Designing a minibinder against replication factor A protein 3

An arginine sits beside a stretch of leucines, isoleucines and methionine on replication factor A protein 3 from Spathaspora, putting a positive charge at the edge of a largely oily site. Our binder is a 67-residue miniprotein.

Target sequence: MTKLILEPGRLNIEFPNASVSKVYRVRIIGQVITYIPDESSLILGSVPTISSEATQEETLKINIFNQLANLSGNVLRKGAIVSVEGFYDGNDVSVVDIYEINGMNLSHENMKMLQSLNHLESLNK

Starting binder: SLEDRLKAFLRGAVTALRVIDPGLDLDFSYEWDYDDDGELIAEVTVFDVNHPDEPEYERIVRPEDLQ

Predicted complex (target, then binder):
């Protein structure tokens, strides 16, 4: 079962038991803060607009080396909203796929709904 | 009604989930139940209609979640 992540920088808090022996399949929704070419990596933050009081500097670094050949440069730009599929092992996210979300469709109402869904108790542990 | 609020919530959730994963054809189902303390809950499933046996999300919704 895929875990929906709306706060990329809080993965270690949300999944403290993640390890190489307990890997979580994740879908991360985030905003590109910056691209680091020398490391083939994106720095992701939370999508702004939900006035969560999440800590201001919490970010996630993901390596996208294996995806670069198939990405447009627009996905790498500061402010792009992306969906990342991957596996979290407690240290890193092994990226399977990444694509830009149309920010016009990711309204405040849709983000609040995703947060509400994510806040619900899970049937499975 | 409580059921109407649940359905409205679930339709909104499916709409939002389609924005972040537009390749899925999502639907929902739910079943009313009681937890171990006797409190009313809804067991909710969101699934791709092409893979209904592998739900995307399985959640518990309580009446207070629908306020």

The binder's first helix lies against target Met113, Leu114 and Leu117, the following loop meets target Arg27, and its third strand pairs with the target's tail at Glu121 and Leu123. All structures and binding outcomes here are computed, not measured. Each design mutates the best design so far, initially the starting binder, and is compared with it. Mutations carry forward only when stated.

What do Gly12Lys and Asp21Asn do? Prediction: binding is about the same. Lys12 rests against target Met113, which glycine hardly reached. Asn21 trades a salt bridge with target Arg27 for a hydrogen bond, but also removes a negative charge near target Glu85. Gains and losses may cancel.

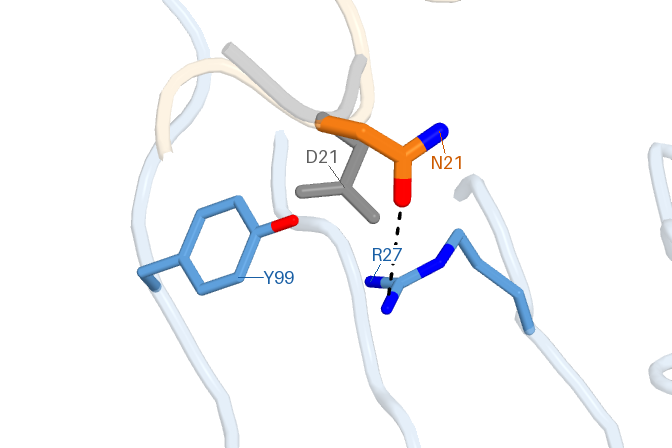
Asp21Asn near target Arg27 and Tyr99, with the old side chain gray, the new one orange and target residues blue. Only one of the repeated predictions is pictured each time, with dashes for its possible hydrogen bonds; the text goes by what most predictions agree on, which may be fewer bonds.

How do Glu56Pro, Ile60Val and Arg62Tyr fare? Prediction: the design binds far more weakly, with no reliable placement on the target. Ile60 had paired backbones with target Glu121 and leaned on Leu123, while Arg62 made a salt bridge to Glu121. Disturbing both, with a proline in the same strand, may undo the pairing.

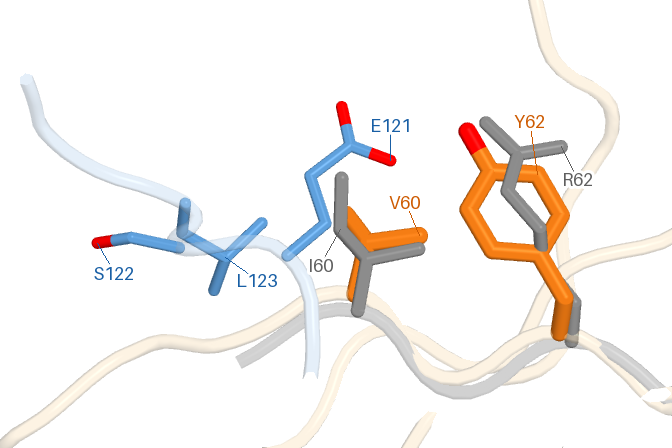
Ile60Val and Arg62Tyr overlaid on the earlier pose, with target Glu121, Ser122 and Leu123.

What about Thr15Gln with Arg62Tyr? Prediction: essentially no change. Thr15 only grazed target Asn110, and Gln15 finds no consistent partner. Tyr62 gives up the salt bridge to target Glu121, so that bridge appears dispensable.

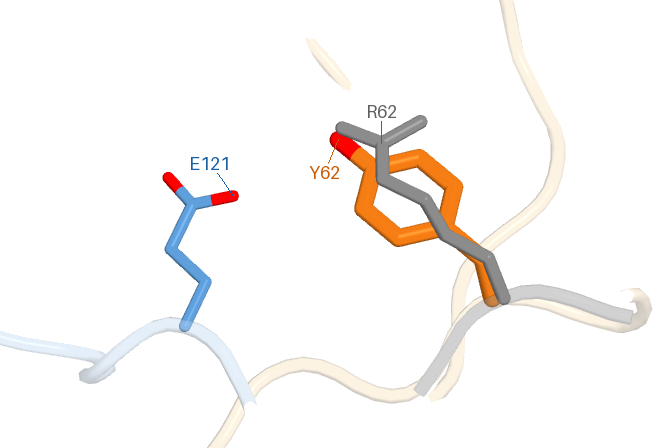
Arg62Tyr beside target Glu121.

What happens with Val44Pro and Glu56Pro? Prediction: this is a weaker binder. Both original residues barely reached the target, and neither proline makes a steady contact. Binder Tyr57 also leaves target Leu4. Proline lacks the backbone NH that strands use to pair, so the cost may lie in the binder's own sheet.

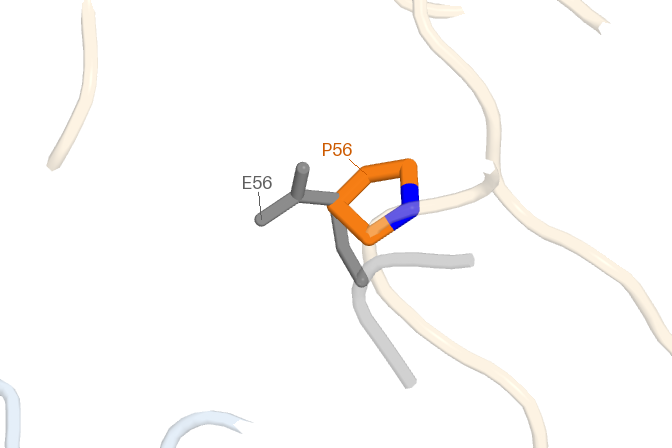
Glu56Pro, with no target residue close enough to draw.

Where do Ala13Glu, Ala16Leu and Arg62Glu lead? Prediction: the design falls far behind, and its docking is uncertain. Ala13 sat on target Met113, and Ala16 nestled among Asn110, Met113 and Leu114. Added charge and bulk could push the helix away, while Glu62 might repel target Glu121.

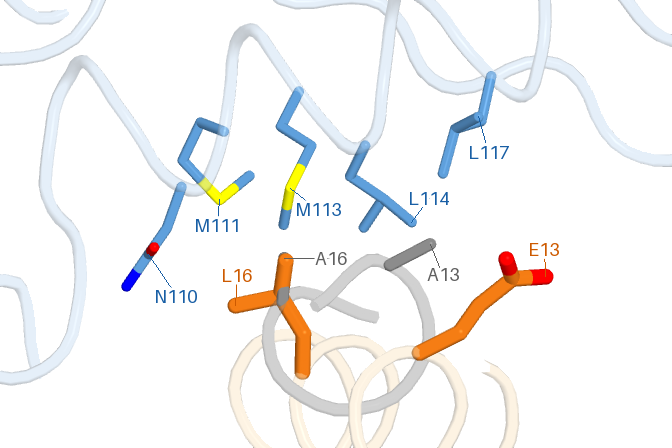
Ala16Leu and Ala13Glu near target Asn110, Met113, Leu114 and Leu117.

How does Ala16Met with Val44Asp compare? Prediction: binding is much weaker, and no convincing complex forms. Even flexible methionine may be too large for Ala16's space against the target helix. Val44 hardly touched target Leu123, but aspartate is a poor strand former and could share the blame.

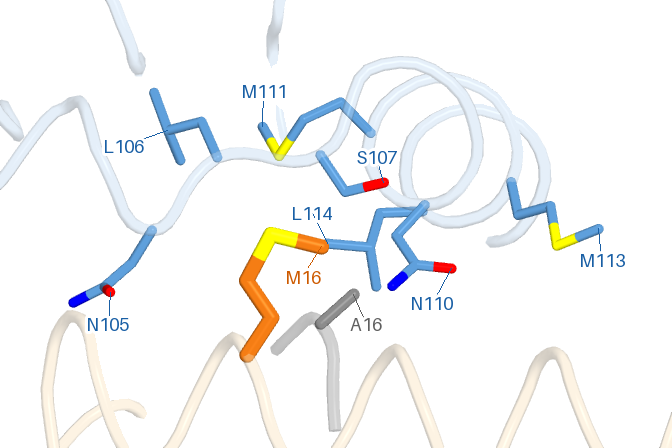
Ala16Met among target Leu106, Asn110, Met113 and Leu114.

What do Phe9Tyr, Val19Gln and Glu58Leu change? Prediction: the design binds more weakly. Tyr9 keeps phenylalanine's packing and adds hydrogen bonds to target Ser116 and the Leu117 backbone. Gln19 swaps packing on target Asn105 and Leu106 for hydrogen bonds to Asn105 and Asn110, and Leu58 loses the bond to target Asn124. New hydrogen bonds must repay the cost of shedding water, and these may not offset the lost contacts.

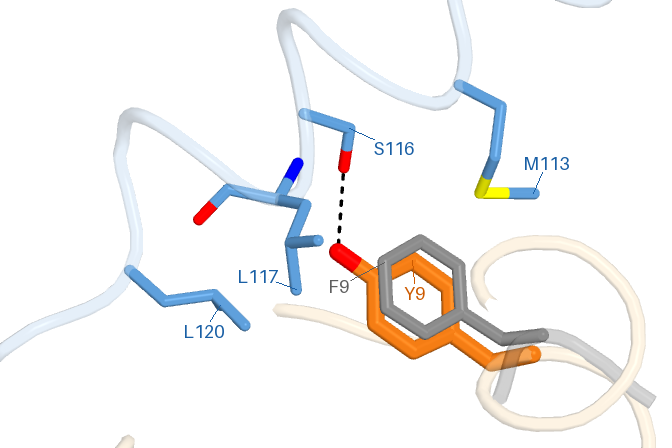
Phe9Tyr with target Met113, Ser116, Leu117 and Leu120.

What follows from Val19Ala, Ile20Leu and Val44Arg? Prediction: a much weaker binder, with no dependable pose. Ile20 had fitted among target Leu4, Ile29, Ile101 and Leu114, and leucine's different branching may suit that pocket poorly. The other two mutations prevent a firm attribution.

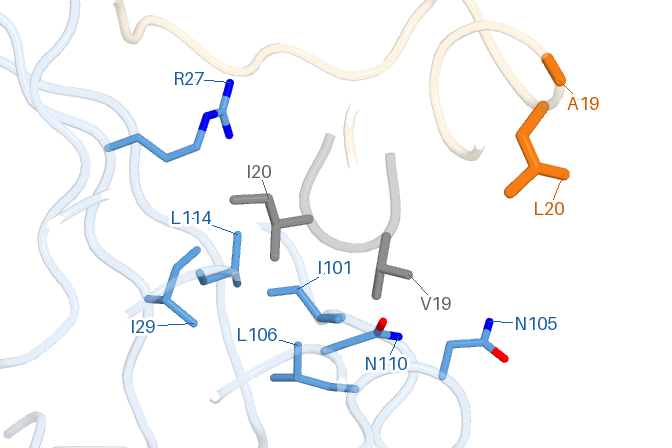
Ile20Leu and Val19Ala overlaid on the earlier pose, near target Ile29, Ile101, Leu106 and Leu114.

How about Glu58Gln and Arg59Ser? Prediction: the design comes out level. Gln58 stays against target Leu123 but loses the hydrogen bonds to its backbone and to Asn124. Ser59 still touches target Leu120, and binder Tyr57 takes over arginine's bond to the Leu117 backbone, perhaps compensating.

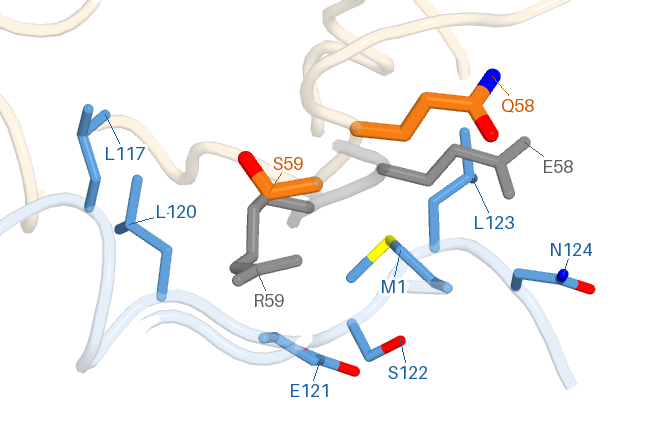
Arg59Ser and Glu58Gln near target Leu117, Leu120, Leu123 and Asn124.

What do Ala16Leu, Asp21Lys and Glu43Asp bring? Prediction: far weaker binding, with the binder's position unresolved. Position 16 again grows, Lys21 puts a positive charge where aspartate paired with target Arg27, and Asp43 shortens a side chain that lay on target Leu123. Crowding and repulsion are both plausible.

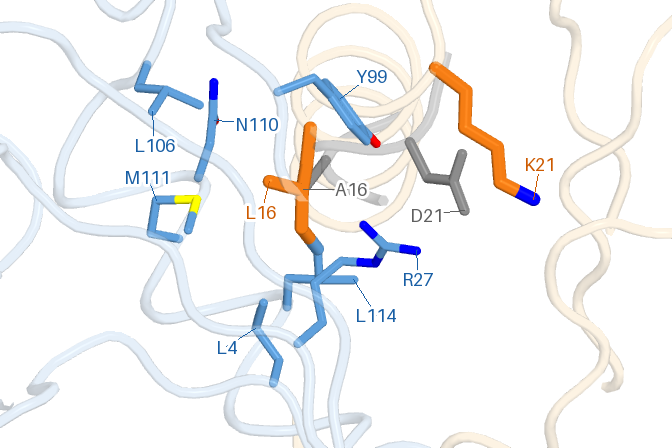
Ala16Leu and Asp21Lys near target Arg27, Asn110 and Leu114.

How do Gly12Val, Ile20Val and Glu43Phe perform? Prediction: binding holds roughly steady. Val12 reaches target Met113, and Phe43 lies on target Leu123 as glutamate did. Val20 loses target Leu4 but keeps Ile29, Ile101 and Leu114. Valine branches next to the backbone, like isoleucine, which may be why it fits.

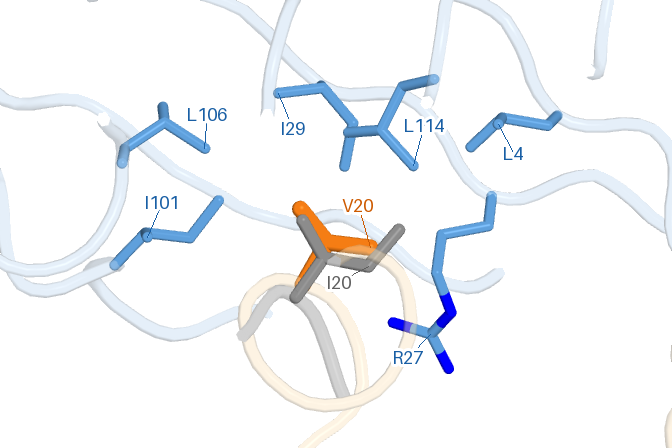
Ile20Val with target Leu4, Ile29, Ile101 and Leu114.

What comes of Val19Ala, Asp21Glu and Arg59Phe? Prediction: the design binds more tightly, and becomes the best design so far with all three mutations. Phe59 replaces arginine's hydrogen bond to target Leu117 with packing on that leucine, and still covers Leu120, a natural setting for an aromatic ring. Glu21 keeps the salt bridge to target Arg27 without sitting close to Glu85. Ala19 loses target Leu106. Either of the first two effects could explain the gain.

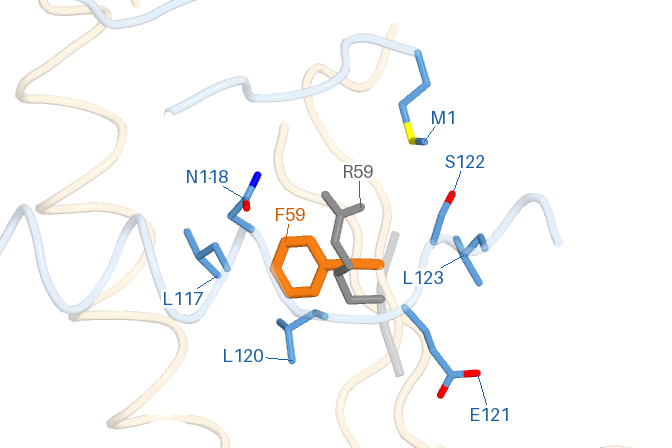
Arg59Phe near target Leu117 and Leu120.

What about Phe9Trp, Gly12Met and Tyr57Asp? Prediction: this design comes out behind. Trp9 touches the same target residues as phenylalanine, Met113, Leu117 and Leu120, and Met12 adds packing on Met113. Asp57 gives up tyrosine's contact with target Thr2, and binder Glu58 slips off target Met1. A looser strand may outweigh the added helix contact.

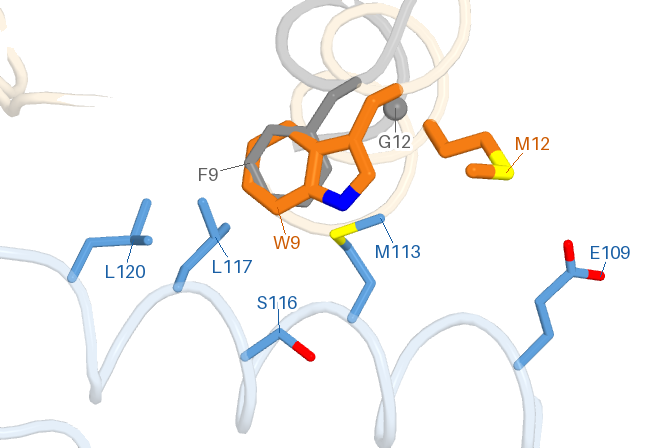
Phe9Trp and Gly12Met near target Met113, Leu117 and Leu120.

What happens with Ala19Val and Phe59Trp? Prediction: a stronger binder, which becomes the best design so far and passes on both mutations. Restoring Val19 recovers target Leu106, and Trp59 sets a larger ring against target Leu117 and Leu120. Binder Glu58 also gains a backbone hydrogen bond with target Leu123, as does binder Ile20 with target Ser83. Fuller hydrophobic packing probably helps, though neither mutation is tested alone.

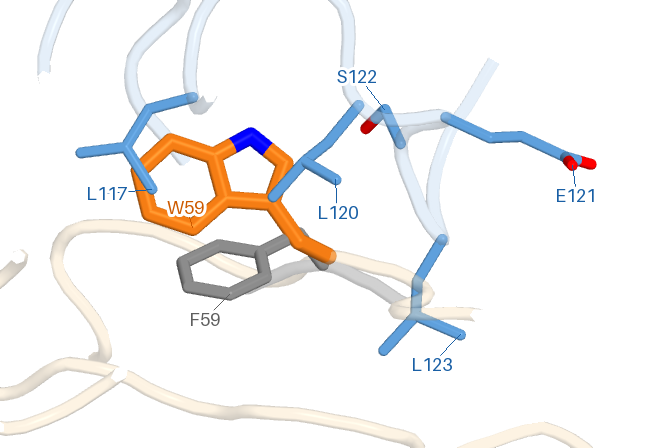
Phe59Trp beside target Leu117 and Leu120.

How do Ala16Gln and Glu58Gln fare? Prediction: the design binds much more weakly. Gln16 hydrogen-bonds to target Asn110 but loses Leu114, and binder Ala13 comes off target Met113, as though the helix were propped away. Gln58 loses the bond to target Asn124. That mutation was tolerated earlier alongside Arg59Ser, making position 16 the likelier cause.

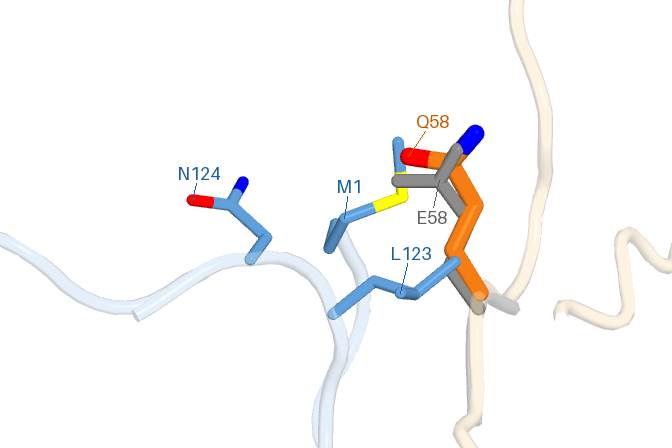
Glu58Gln with target Met1, Leu123 and Asn124.

Where do Phe9Tyr, Ile20Tyr and Glu58Lys lead? Prediction: the design lands far behind, without a trustworthy pose. Tyrosine may overfill Ile20's pocket among target Ile29, Ile101 and Leu114. Tyr9 adds a hydroxyl to a hydrophobic contact, and Lys58 reverses the charge beside target Asn124, so the cause may be shared.

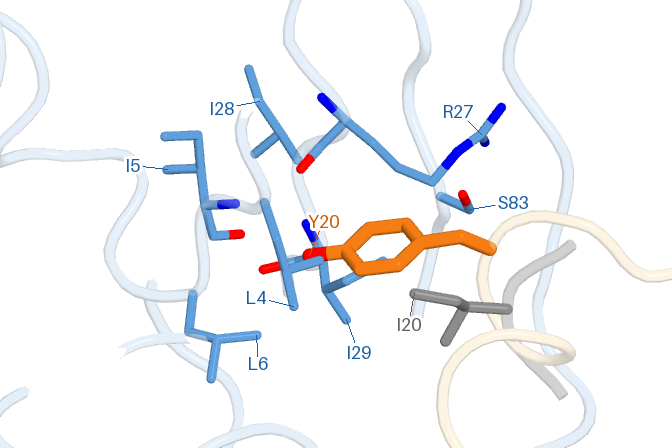
Ile20Tyr overlaid on the earlier pose, near target Leu4, Arg27, Ile29 and Ser83.

What do Pro22Tyr, Val44Ile and Tyr57Leu do? Prediction: binding is far weaker. Tyr22 keeps proline's contact with target Tyr99 and adds a backbone hydrogen bond. Ile44 has no steady target contact, much like valine, and Leu57 only brushes target Thr2, where tyrosine packed. These modest changes do not explain so large a drop.

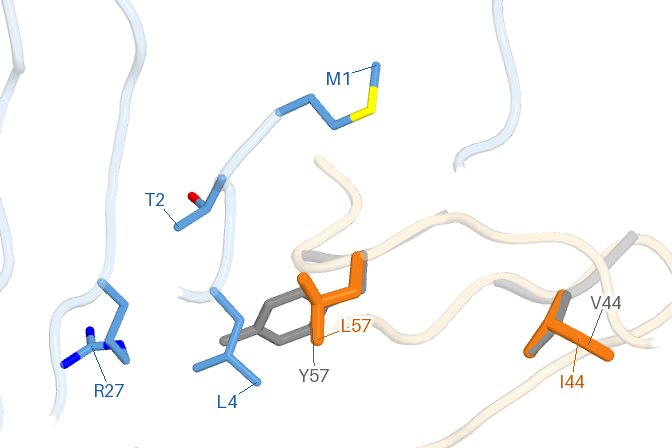
Tyr57Leu and Val44Ile near target Met1, Thr2, Leu4 and Arg27.

The best design overall comes from the Ala19Val and Phe59Trp step. It differs from the start only by Asp21Glu and Arg59Trp, and is predicted to bind far more tightly, with a confidently modelled interface.

Final binder: SLEDRLKAFLRGAVTALRVIEPGLDLDFSYEWDYDDDGELIAEVTVFDVNHPDEPEYEWIVRPEDLQ

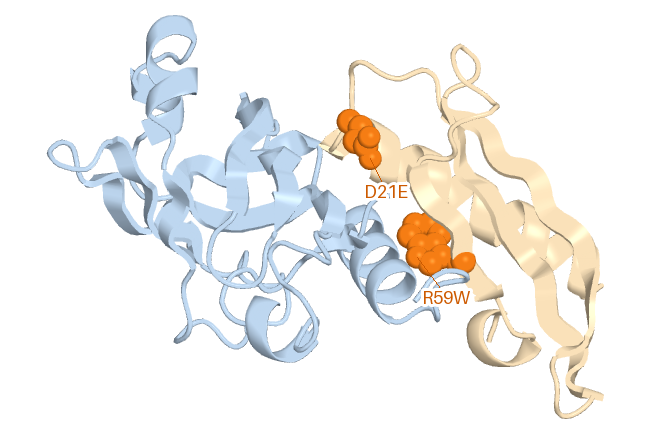
The final complex, with the target pale blue, the binder pale orange and side chains that differ from the start as orange spheres.

So what does this target want? Most of the evidence comes from combined mutations, but the predictions favor a close-fitting hydrophobic helix face. That means Phe9 over target Met113, Leu117 and Leu120, alanines at 13 and 16, and Val19 against target Leu106. Position 20 suits isoleucine, or valine, in the pocket of target Ile29, Ile101 and Leu114. Next to it, glutamate at 21 pairs with target Arg27.

On the binder's third strand, the predictions favor a large aromatic at 59, over target Leu117 and Leu120. They also favor keeping Tyr57 on target Thr2, with Glu58 and Ile60 pairing backbones with the target's tail. Binder positions 12, 15 and 62 appear more forgiving.

The modelled results argue against anything larger than alanine at 16, leucine or tyrosine at 20, a positive charge at 21 and prolines in the strands. Every design that replaces Phe9, Val44 or Tyr57 also comes out behind, and extra hydrogen bonds are no dependable substitute for close packing.